Q: What is the target?

A: The ribonuclease VapC from Spirochaetales, or possibly one domain of it. All structures and outcomes here are model predictions, not experimental findings.

Q: Its sequence is MNSEDLPHYLLDTNIISEIVKFVPDFKVIKKIGEHSSDMAISVLTWHELVYGLERLPEGLRKKELSKYVYDDVEQSFPIINFTKSAAEIHAKIRSAIEESGYNLPYADTQIAATAIAEDMILVTRNSRHFSEIEEKFSLKLENWFEDNH
The starting 94-residue minibinder is HEEYFSLKDPDSLEEIAEELLSAAKNGDLDGLVELLDEVADKHDPDEIEYLFELLFERFDETDSDSEDFLEAKSAIYRFYIKYIFLRIRRRRRR

Predicted starting complex, target first:
């Protein structure tokens, strides 16, 4: 039995970005409500959020997103580190996908490794992009933009 | 799925949902925000969750692309998201 406080869902950047849209996807928002106490992000997702913010020109949008990132996301979600265990799993993932010619961004492979290492469910819009990792490494996936199939 | 039977007054929540939907359909953003603030002040988390399940179902059933209705949906989603984040932060501080 894991600690009762450990989150089971690892949200990627697609999910975090959906929340701030003018009219977010209803299915995503419902899932966020259902799992509100059971969600985390990886440090790789945190990096993507902060980098995305740093690239924006000064203005109202940057101010609004900065508030979201630092007041809402940072204060609300545990940020899961990229550990030694995740790094070892990540190396195996990289070797396997290089052999197959599969093209997945480096950060995405790190996020997948984090989910596997921590026995979490990776929540992503791009679930099909992770299908080889899912199959070979038993990565748990959910796509909250779609009904369960 | 959340249990209905833990709710104190589900008929009152149904009435509130209809008022919110009516305000959204009429483009009454000021009335909508005022009612949402009252709801947050007077209801516990189970009641809030039930109310928003009703609203999301009603939104899925409403076939409108009007700019006023989309603004109302956005406001309701913003409120719910803000509510979720506040609840998460309160738990982490304890």
């Amino acid at each position: 039995m894991n600690s009762e406080d450990l989150p089971h869902y690892l949200l990627d950047t697609n999910i975090i970005s959906e929340i701030v849209k003018f009219v977010p996807d209803f299915k995503v928002i419902k899932k966020i409500g259902e799992h509100s106490s059971d969600m985390a992000i990886s440090v790789l997702t945190w990096h993507e959020l902060v980098y995305g913010l740093e690239r924006l020109p000064e203005g109202l949008r940057k101010k609004e997103l900065s508030k979201y990132v630092y007041d809402d996301v940072e204060q609300s979600f545990p940020i899961i580190n990229f550990t030694k265990s995740a790094a070892e799993i990540h190396a195996k993932i990289r070797s396997a996908i290089e052999e197959s010619g599969y093209n997945l961004p480096y950060a995405d492979t790190q996020i997948a490794a984090t989910a596997i290492a921590e026995d979490m469910i990776l929540v992503t819009r791009n679930s099909r992009h992770f299908s080889e990792i899912e199959e070979k490494f038993s990565l748990k996936l959910e796509n909250w933009f779609e009904d369960n199939h | 799925h959340e249990e209905y039977f833990s709710l104190k007054d589900p008929d009152s929540l149904e009435e509130i949902a209809e008022e919110l939907l009516s305000a959204a359909k009429n483009g009454d953003l000021d009335g909508l925000v005022e009612l949402l603030d009252e709801v947050a002040d007077k209801h516990d988390p189970d009641e809030i969750e039930y109310l928003f399940e009703l609203l999301f179902e009603r939104f899925d059933e409403t076939d409108s692309d009007s700019e006023d209705f989309l603004e109302a949906k956005s406001a309701i989603y913003r409120f719910y998201i803000k509510y979720i984040f506040l609840r998460i932060r309160r738990r982490r501080r304890r």
Where do they meet?

A: The binder's third and fourth helices face a site that includes the target's helical Ile19, Phe26, Ile29, Gly33, Asp72 and Ser76, and loop residues such as Lys21 to Pro24, Ser36 and Ser37.

Q: The binder's Ile84, in helix 4, rests against the target's Ile32 and Gly33. What happens to binding in the I84V mutant?

A: It is predicted to rise, making this the working design. Valine keeps both contacts, while the binder's Phe56 and Tyr77 gain contact with the target's Ile29. A smaller side chain opposite glycine may let the helices settle closer.

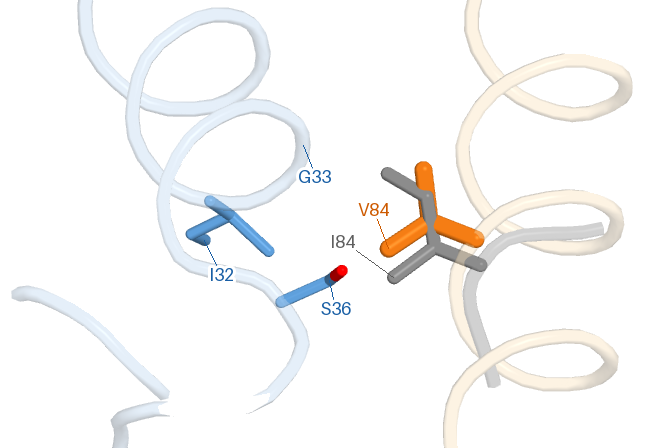
I84V beside the target's Ile32, Gly33 and Ser36, with the old side chain gray, the new one orange and target residues blue. The close-ups each come from a single predicted structure, whose polar contacts are dashed; the text goes by what most predictions agree on, which may be fewer bonds.

Q: The binder's Arg89 forms a salt bridge with the target's Asp72, hydrogen-bonds to Ser76 and the Asp71 backbone, and touches Gln75. Does binding rise after R89K?

A: Yes, it is predicted to, and the mutation is carried forward. Lysine keeps the salt bridge and backbone bond but loses Ser76. Its charge still suits this acidic patch, though the contacts do not explain the gain.

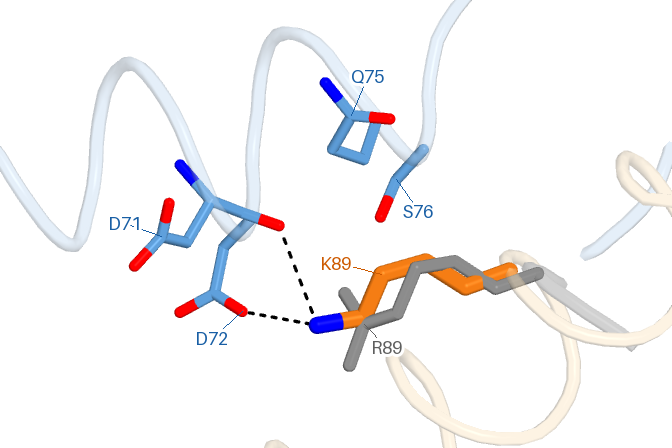
R89K with the target's Asp71, Asp72, Gln75 and Ser76.

Q: In helix 3, the binder's Phe56 lies against the target's Phe26, Ile29 and Lys30. Is F56M worth making?

A: Probably not; predicted binding falls sharply. Methionine reaches only Phe26, suggesting that a flexible chain cannot cover this patch as a broad ring does.

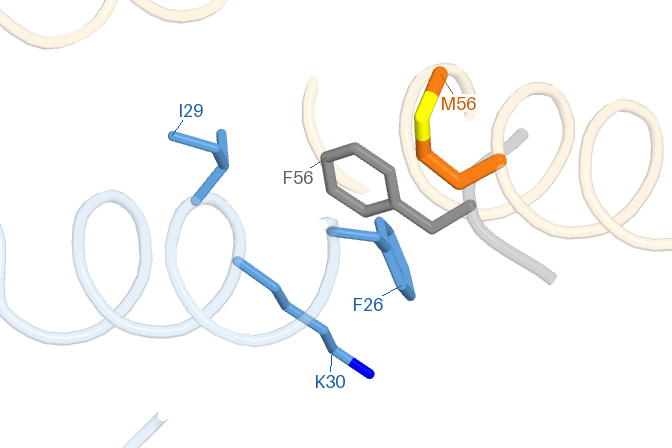
F56M with the target's Phe26, Ile29 and Lys30.

Q: The binder's Arg78 hydrogen-bonds to the backbone of the target's Lys21. Is binding lower or higher after R78I?

A: Much lower in the prediction, which finds no reliable placement for the binder. A branched, nonpolar side chain may suit this loop's exposed backbone less well than a long, charged one.

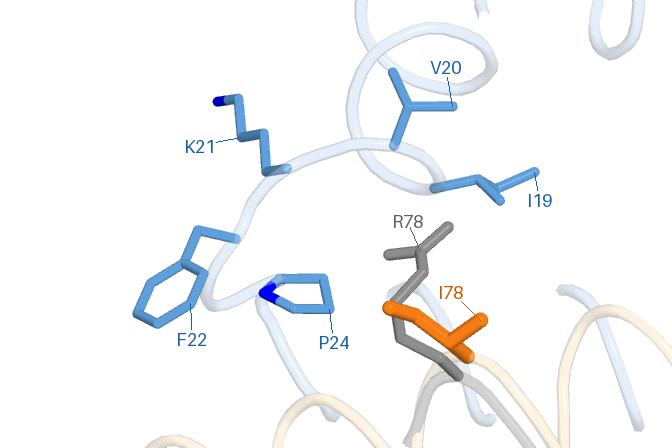
R78I near the target's Lys21, Phe22 and Pro24.

Q: The binder's Ser74 touches the target's Phe22 and hydrogen-bonds to its backbone. What does S74V do to binding?

A: A large drop is predicted. Valine has no hydroxyl for that bond and meets the target's Val23 and Phe26 instead, while the binder's Phe56 loses Phe26 and Ile29. The added bulk probably shifts the binder.

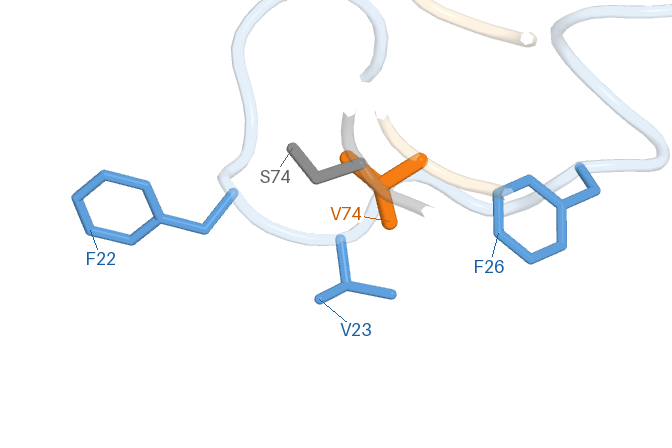
S74V with the target's Phe22, Val23 and Phe26.

Q: The binder's Ile81 sits against the target's Ile19 and Ile29. Does I81E raise binding?

A: No, predicted binding plunges, and no dependable bound arrangement emerges. Burying a carboxylate between two hydrophobic side chains is probably too costly.

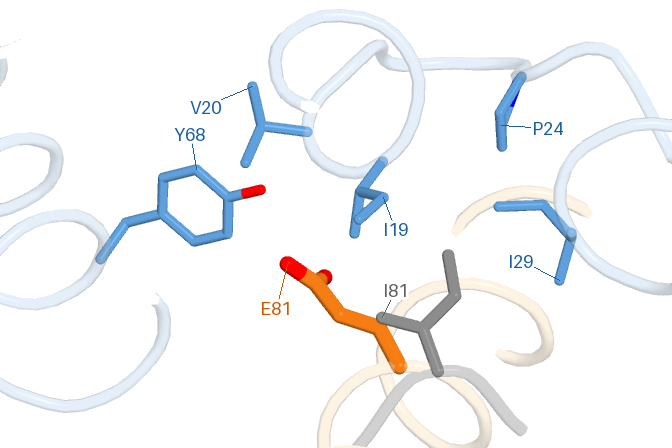
I81E near the target's Ile19, Ile29 and Tyr68.

Q: The binder's Val84 contacts the target's Gly33. Would V84L be worthwhile?

A: Probably not; binding is predicted to fall. Leucine still meets Gly33, but the binder's Phe56, Lys73 and Arg78 each lose a contact. Like the original isoleucine, it may hold the helices too far apart.

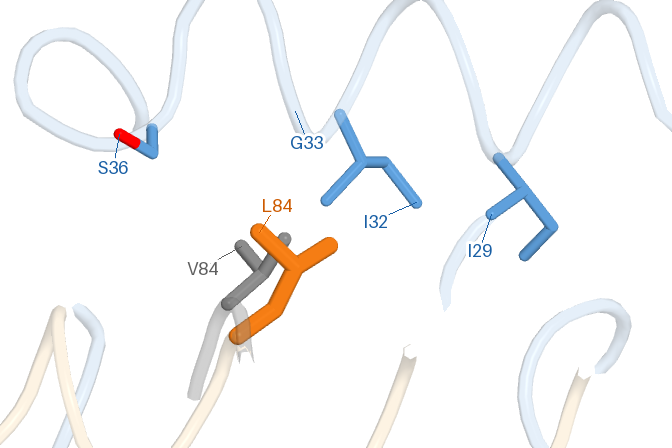
V84L with the target's Ile29, Ile32, Gly33 and Ser36.

Q: The binder's Asp60, in helix 3, leans on the target's Phe26. Is binding lower or higher with D60S?

A: Neither; the prediction is essentially unchanged, so the working design stands. Serine also touches Phe26, suggesting that this contact needs no charge.

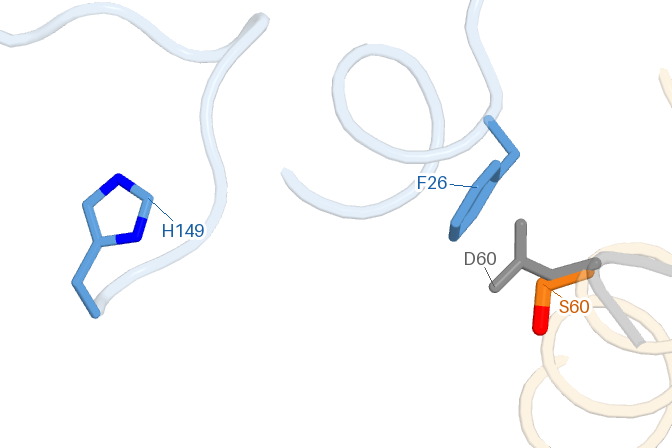
D60S with the target's Phe26 and His149.

Q: Near the end of helix 4, the binder's Arg92 hydrogen-bonds to the target's Gln75 backbone and touches Ser76 and Pro78. What happens to binding with R92W?

A: It is expected to go down. Tryptophan only grazes Gln75, and the binder's Arg78 loses its backbone bond too. A rigid ring probably cannot reach the target backbone as a flexible, basic chain can.

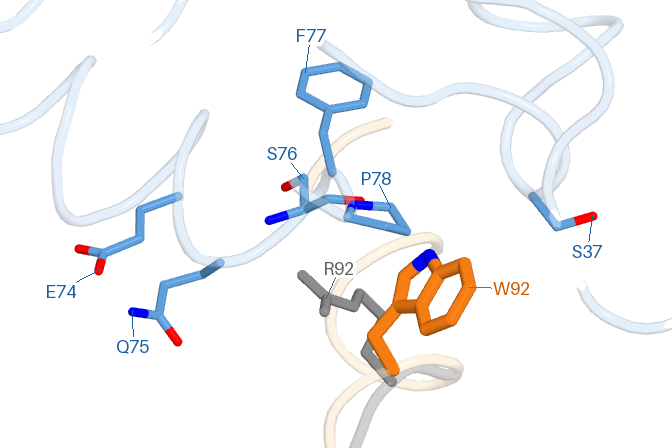
R92W near the target's Gln75, Ser76 and Pro78.

Q: The binder's Arg91 hydrogen-bonds to the target's Ser36 and touches Ser37. Does binding rise after R91S?

A: No, it is predicted to stay flat, and the mutation is not kept. Serine just brushes Ser37. The lost bond may be worth little at an edge where water can replace it.

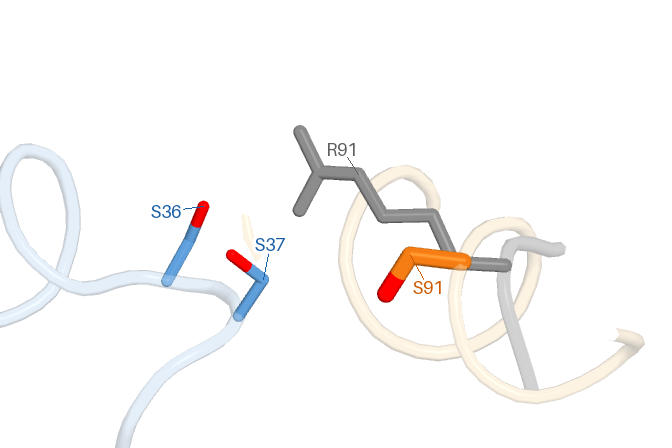
R91S with the target's Ser36 and Ser37.

Q: The binder's Phe85 contacts the target's Ile19, Tyr68, Asp72, Ser76 and Phe77. Is F85L worth it?

A: Not for binding; little change is expected, so phenylalanine stays. Leucine retains only Asp72, while the binder's Val84 picks up the target's Ile32. The contacts do not explain why so much lost packing is tolerated.

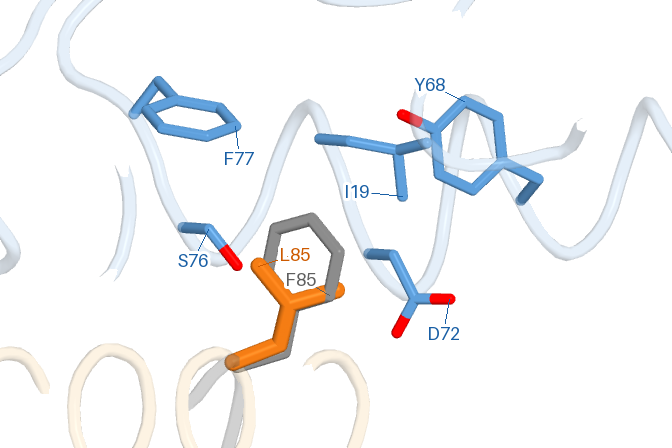
F85L with the target's Ile19, Tyr68, Asp72, Ser76 and Phe77.

Q: The binder's Lys82, in helix 4, makes no consistent contact with the target. Is binding lower or higher after K82R?

A: Neither, by prediction, and lysine remains. Arginine finds no steady partner either, so the swap probably just preserves a surface charge.

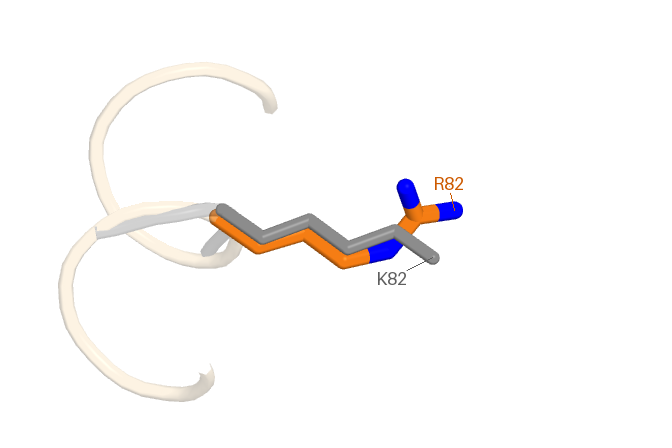
K82R, with no target residue near enough to be drawn.

Q: The binder's Ile88 nestles against the target's Ser36 and Ser76, and its Arg91 engages Ser36 and Ser37. What happens when I88T and R91K come together?

A: Predicted binding goes down. Threonine hydrogen-bonds to the Ser36 backbone and keeps Ser76, while lysine scarcely reaches Ser37. The binder's Glu53 also loses a salt bridge to the target's Lys30. Since R91S was tolerated, reduced hydrophobic packing at 88 is a plausible cause, but this mutant cannot separate the two.

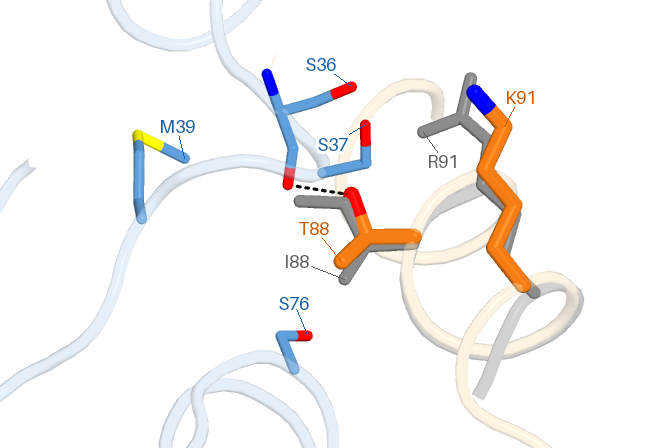
I88T and R91K with the target's Ser36, Ser37, Met39 and Ser76.

Q: Back at the binder's Arg92, which meets the target's Gln75, Ser76 and Pro78, does R92K raise binding?

A: No, predicted binding holds level, and arginine stays. Lysine loses Pro78 but keeps Ser76 and the Gln75 backbone bond, which may be why it succeeds in replacing arginine where tryptophan does not.

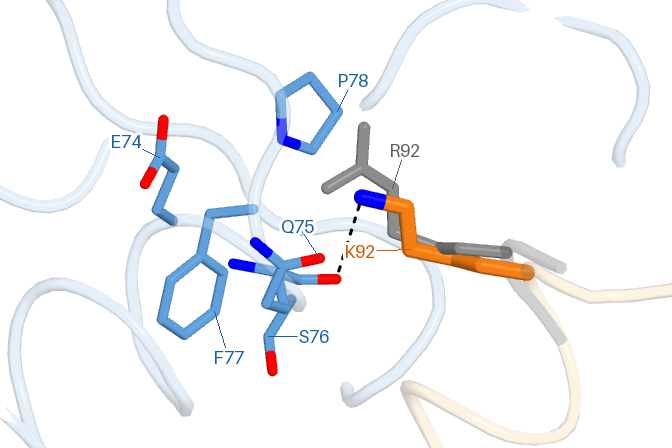
R92K near the target's Gln75, Ser76 and Pro78.

Q: The binder's Tyr77 covers the target's Val23, Pro24, Phe26 and Ile29, and its Arg78 bonds to the Lys21 backbone. Are Y77L and R78K worth making together?

A: Probably, yes. A gain in binding is predicted, and both join the working design. Leucine keeps Pro24, Phe26 and Ile29, while lysine only skims Lys21 and Phe22, so the backbone bond appears dispensable. The binder's Phe59 now reaches the target's Phe26, and its Glu71 reaches Phe22, although other contacts lapse. The surfaces may fit together better, but neither mutation can be credited alone.

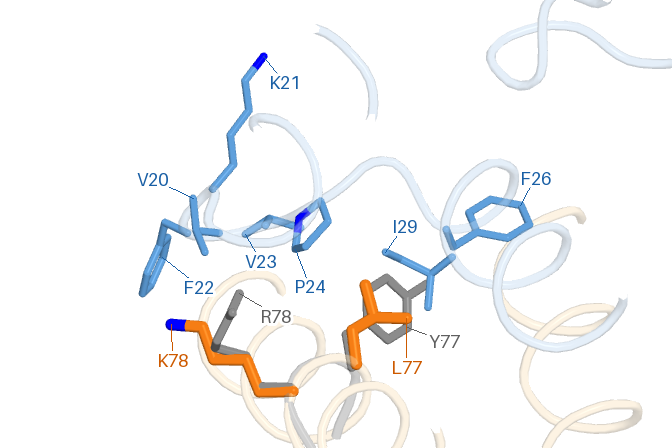
Y77L and R78K with the target's Lys21 to Pro24, Phe26 and Ile29.

Q: The binder's Phe52, in helix 3, has no lasting target contact, and its Leu70, in helix 4, touches the target's Val23. Is binding lower or higher with F52M and L70I?

A: Neither; it is predicted to be about the same, and the pair is not kept. Methionine stays clear of the target, and isoleucine lightly brushes Phe22 and Val23. Both positions seem peripheral.

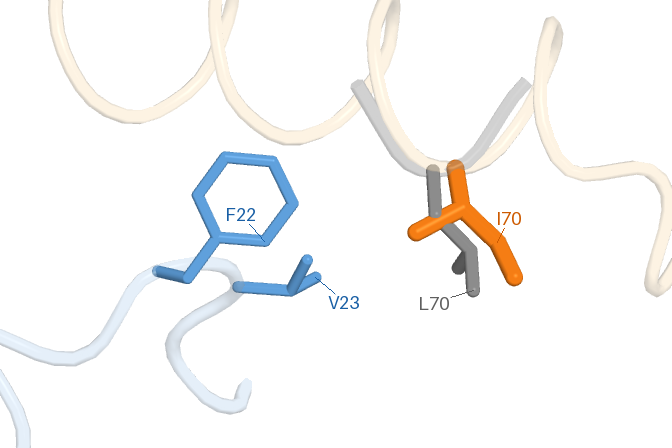
L70I with the target's Phe22 and Val23.

Q: Which design is best overall?

A: The one carrying I84V, R89K, Y77L and R78K, which is predicted to bind far better than the starting design.
Its sequence is HEEYFSLKDPDSLEEIAEELLSAAKNGDLDGLVELLDEVADKHDPDEIEYLFELLFERFDETDSDSEDFLEAKSAILKFYIKYVFLRIKRRRRR

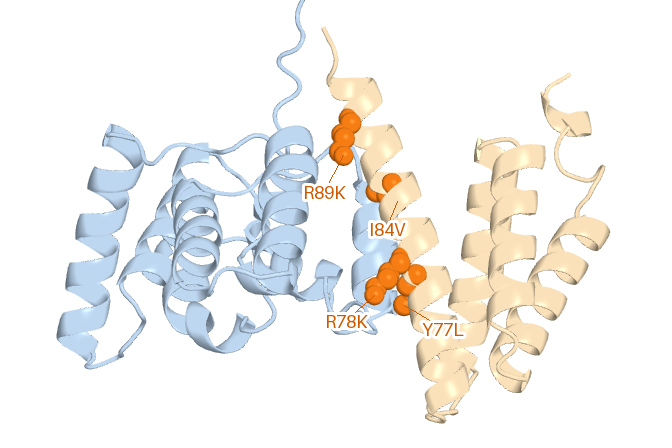
The final complex, with the target pale blue, the binder pale orange and side chains that differ from the start as orange spheres.

Q: What does this target want from a binder?

A: The predictions favor hydrophobic cover for the target's Ile19, Pro24, Phe26 and Ile29, supplied by an aromatic ring at binder position 56 and aliphatic side chains at 77 and 81. They favor a small hydrogen-bonding residue at 74 for the Phe22 backbone, and compact valine at 84 opposite Gly33.

Around that core, they favor lysine at 89 beside the target's Asp72, and long, basic side chains at 78 and 92. Leu77 and Lys78 are supported only as a pair, and keeping Ile88 rests on a double mutant too. Binder positions 60, 82, 85 and 91 tolerate the single mutations tried.

The predictions argue against a negative charge at 81, branched hydrophobic residues at 74 or 78, methionine at 56, extra bulk at 84 and a large ring at 92.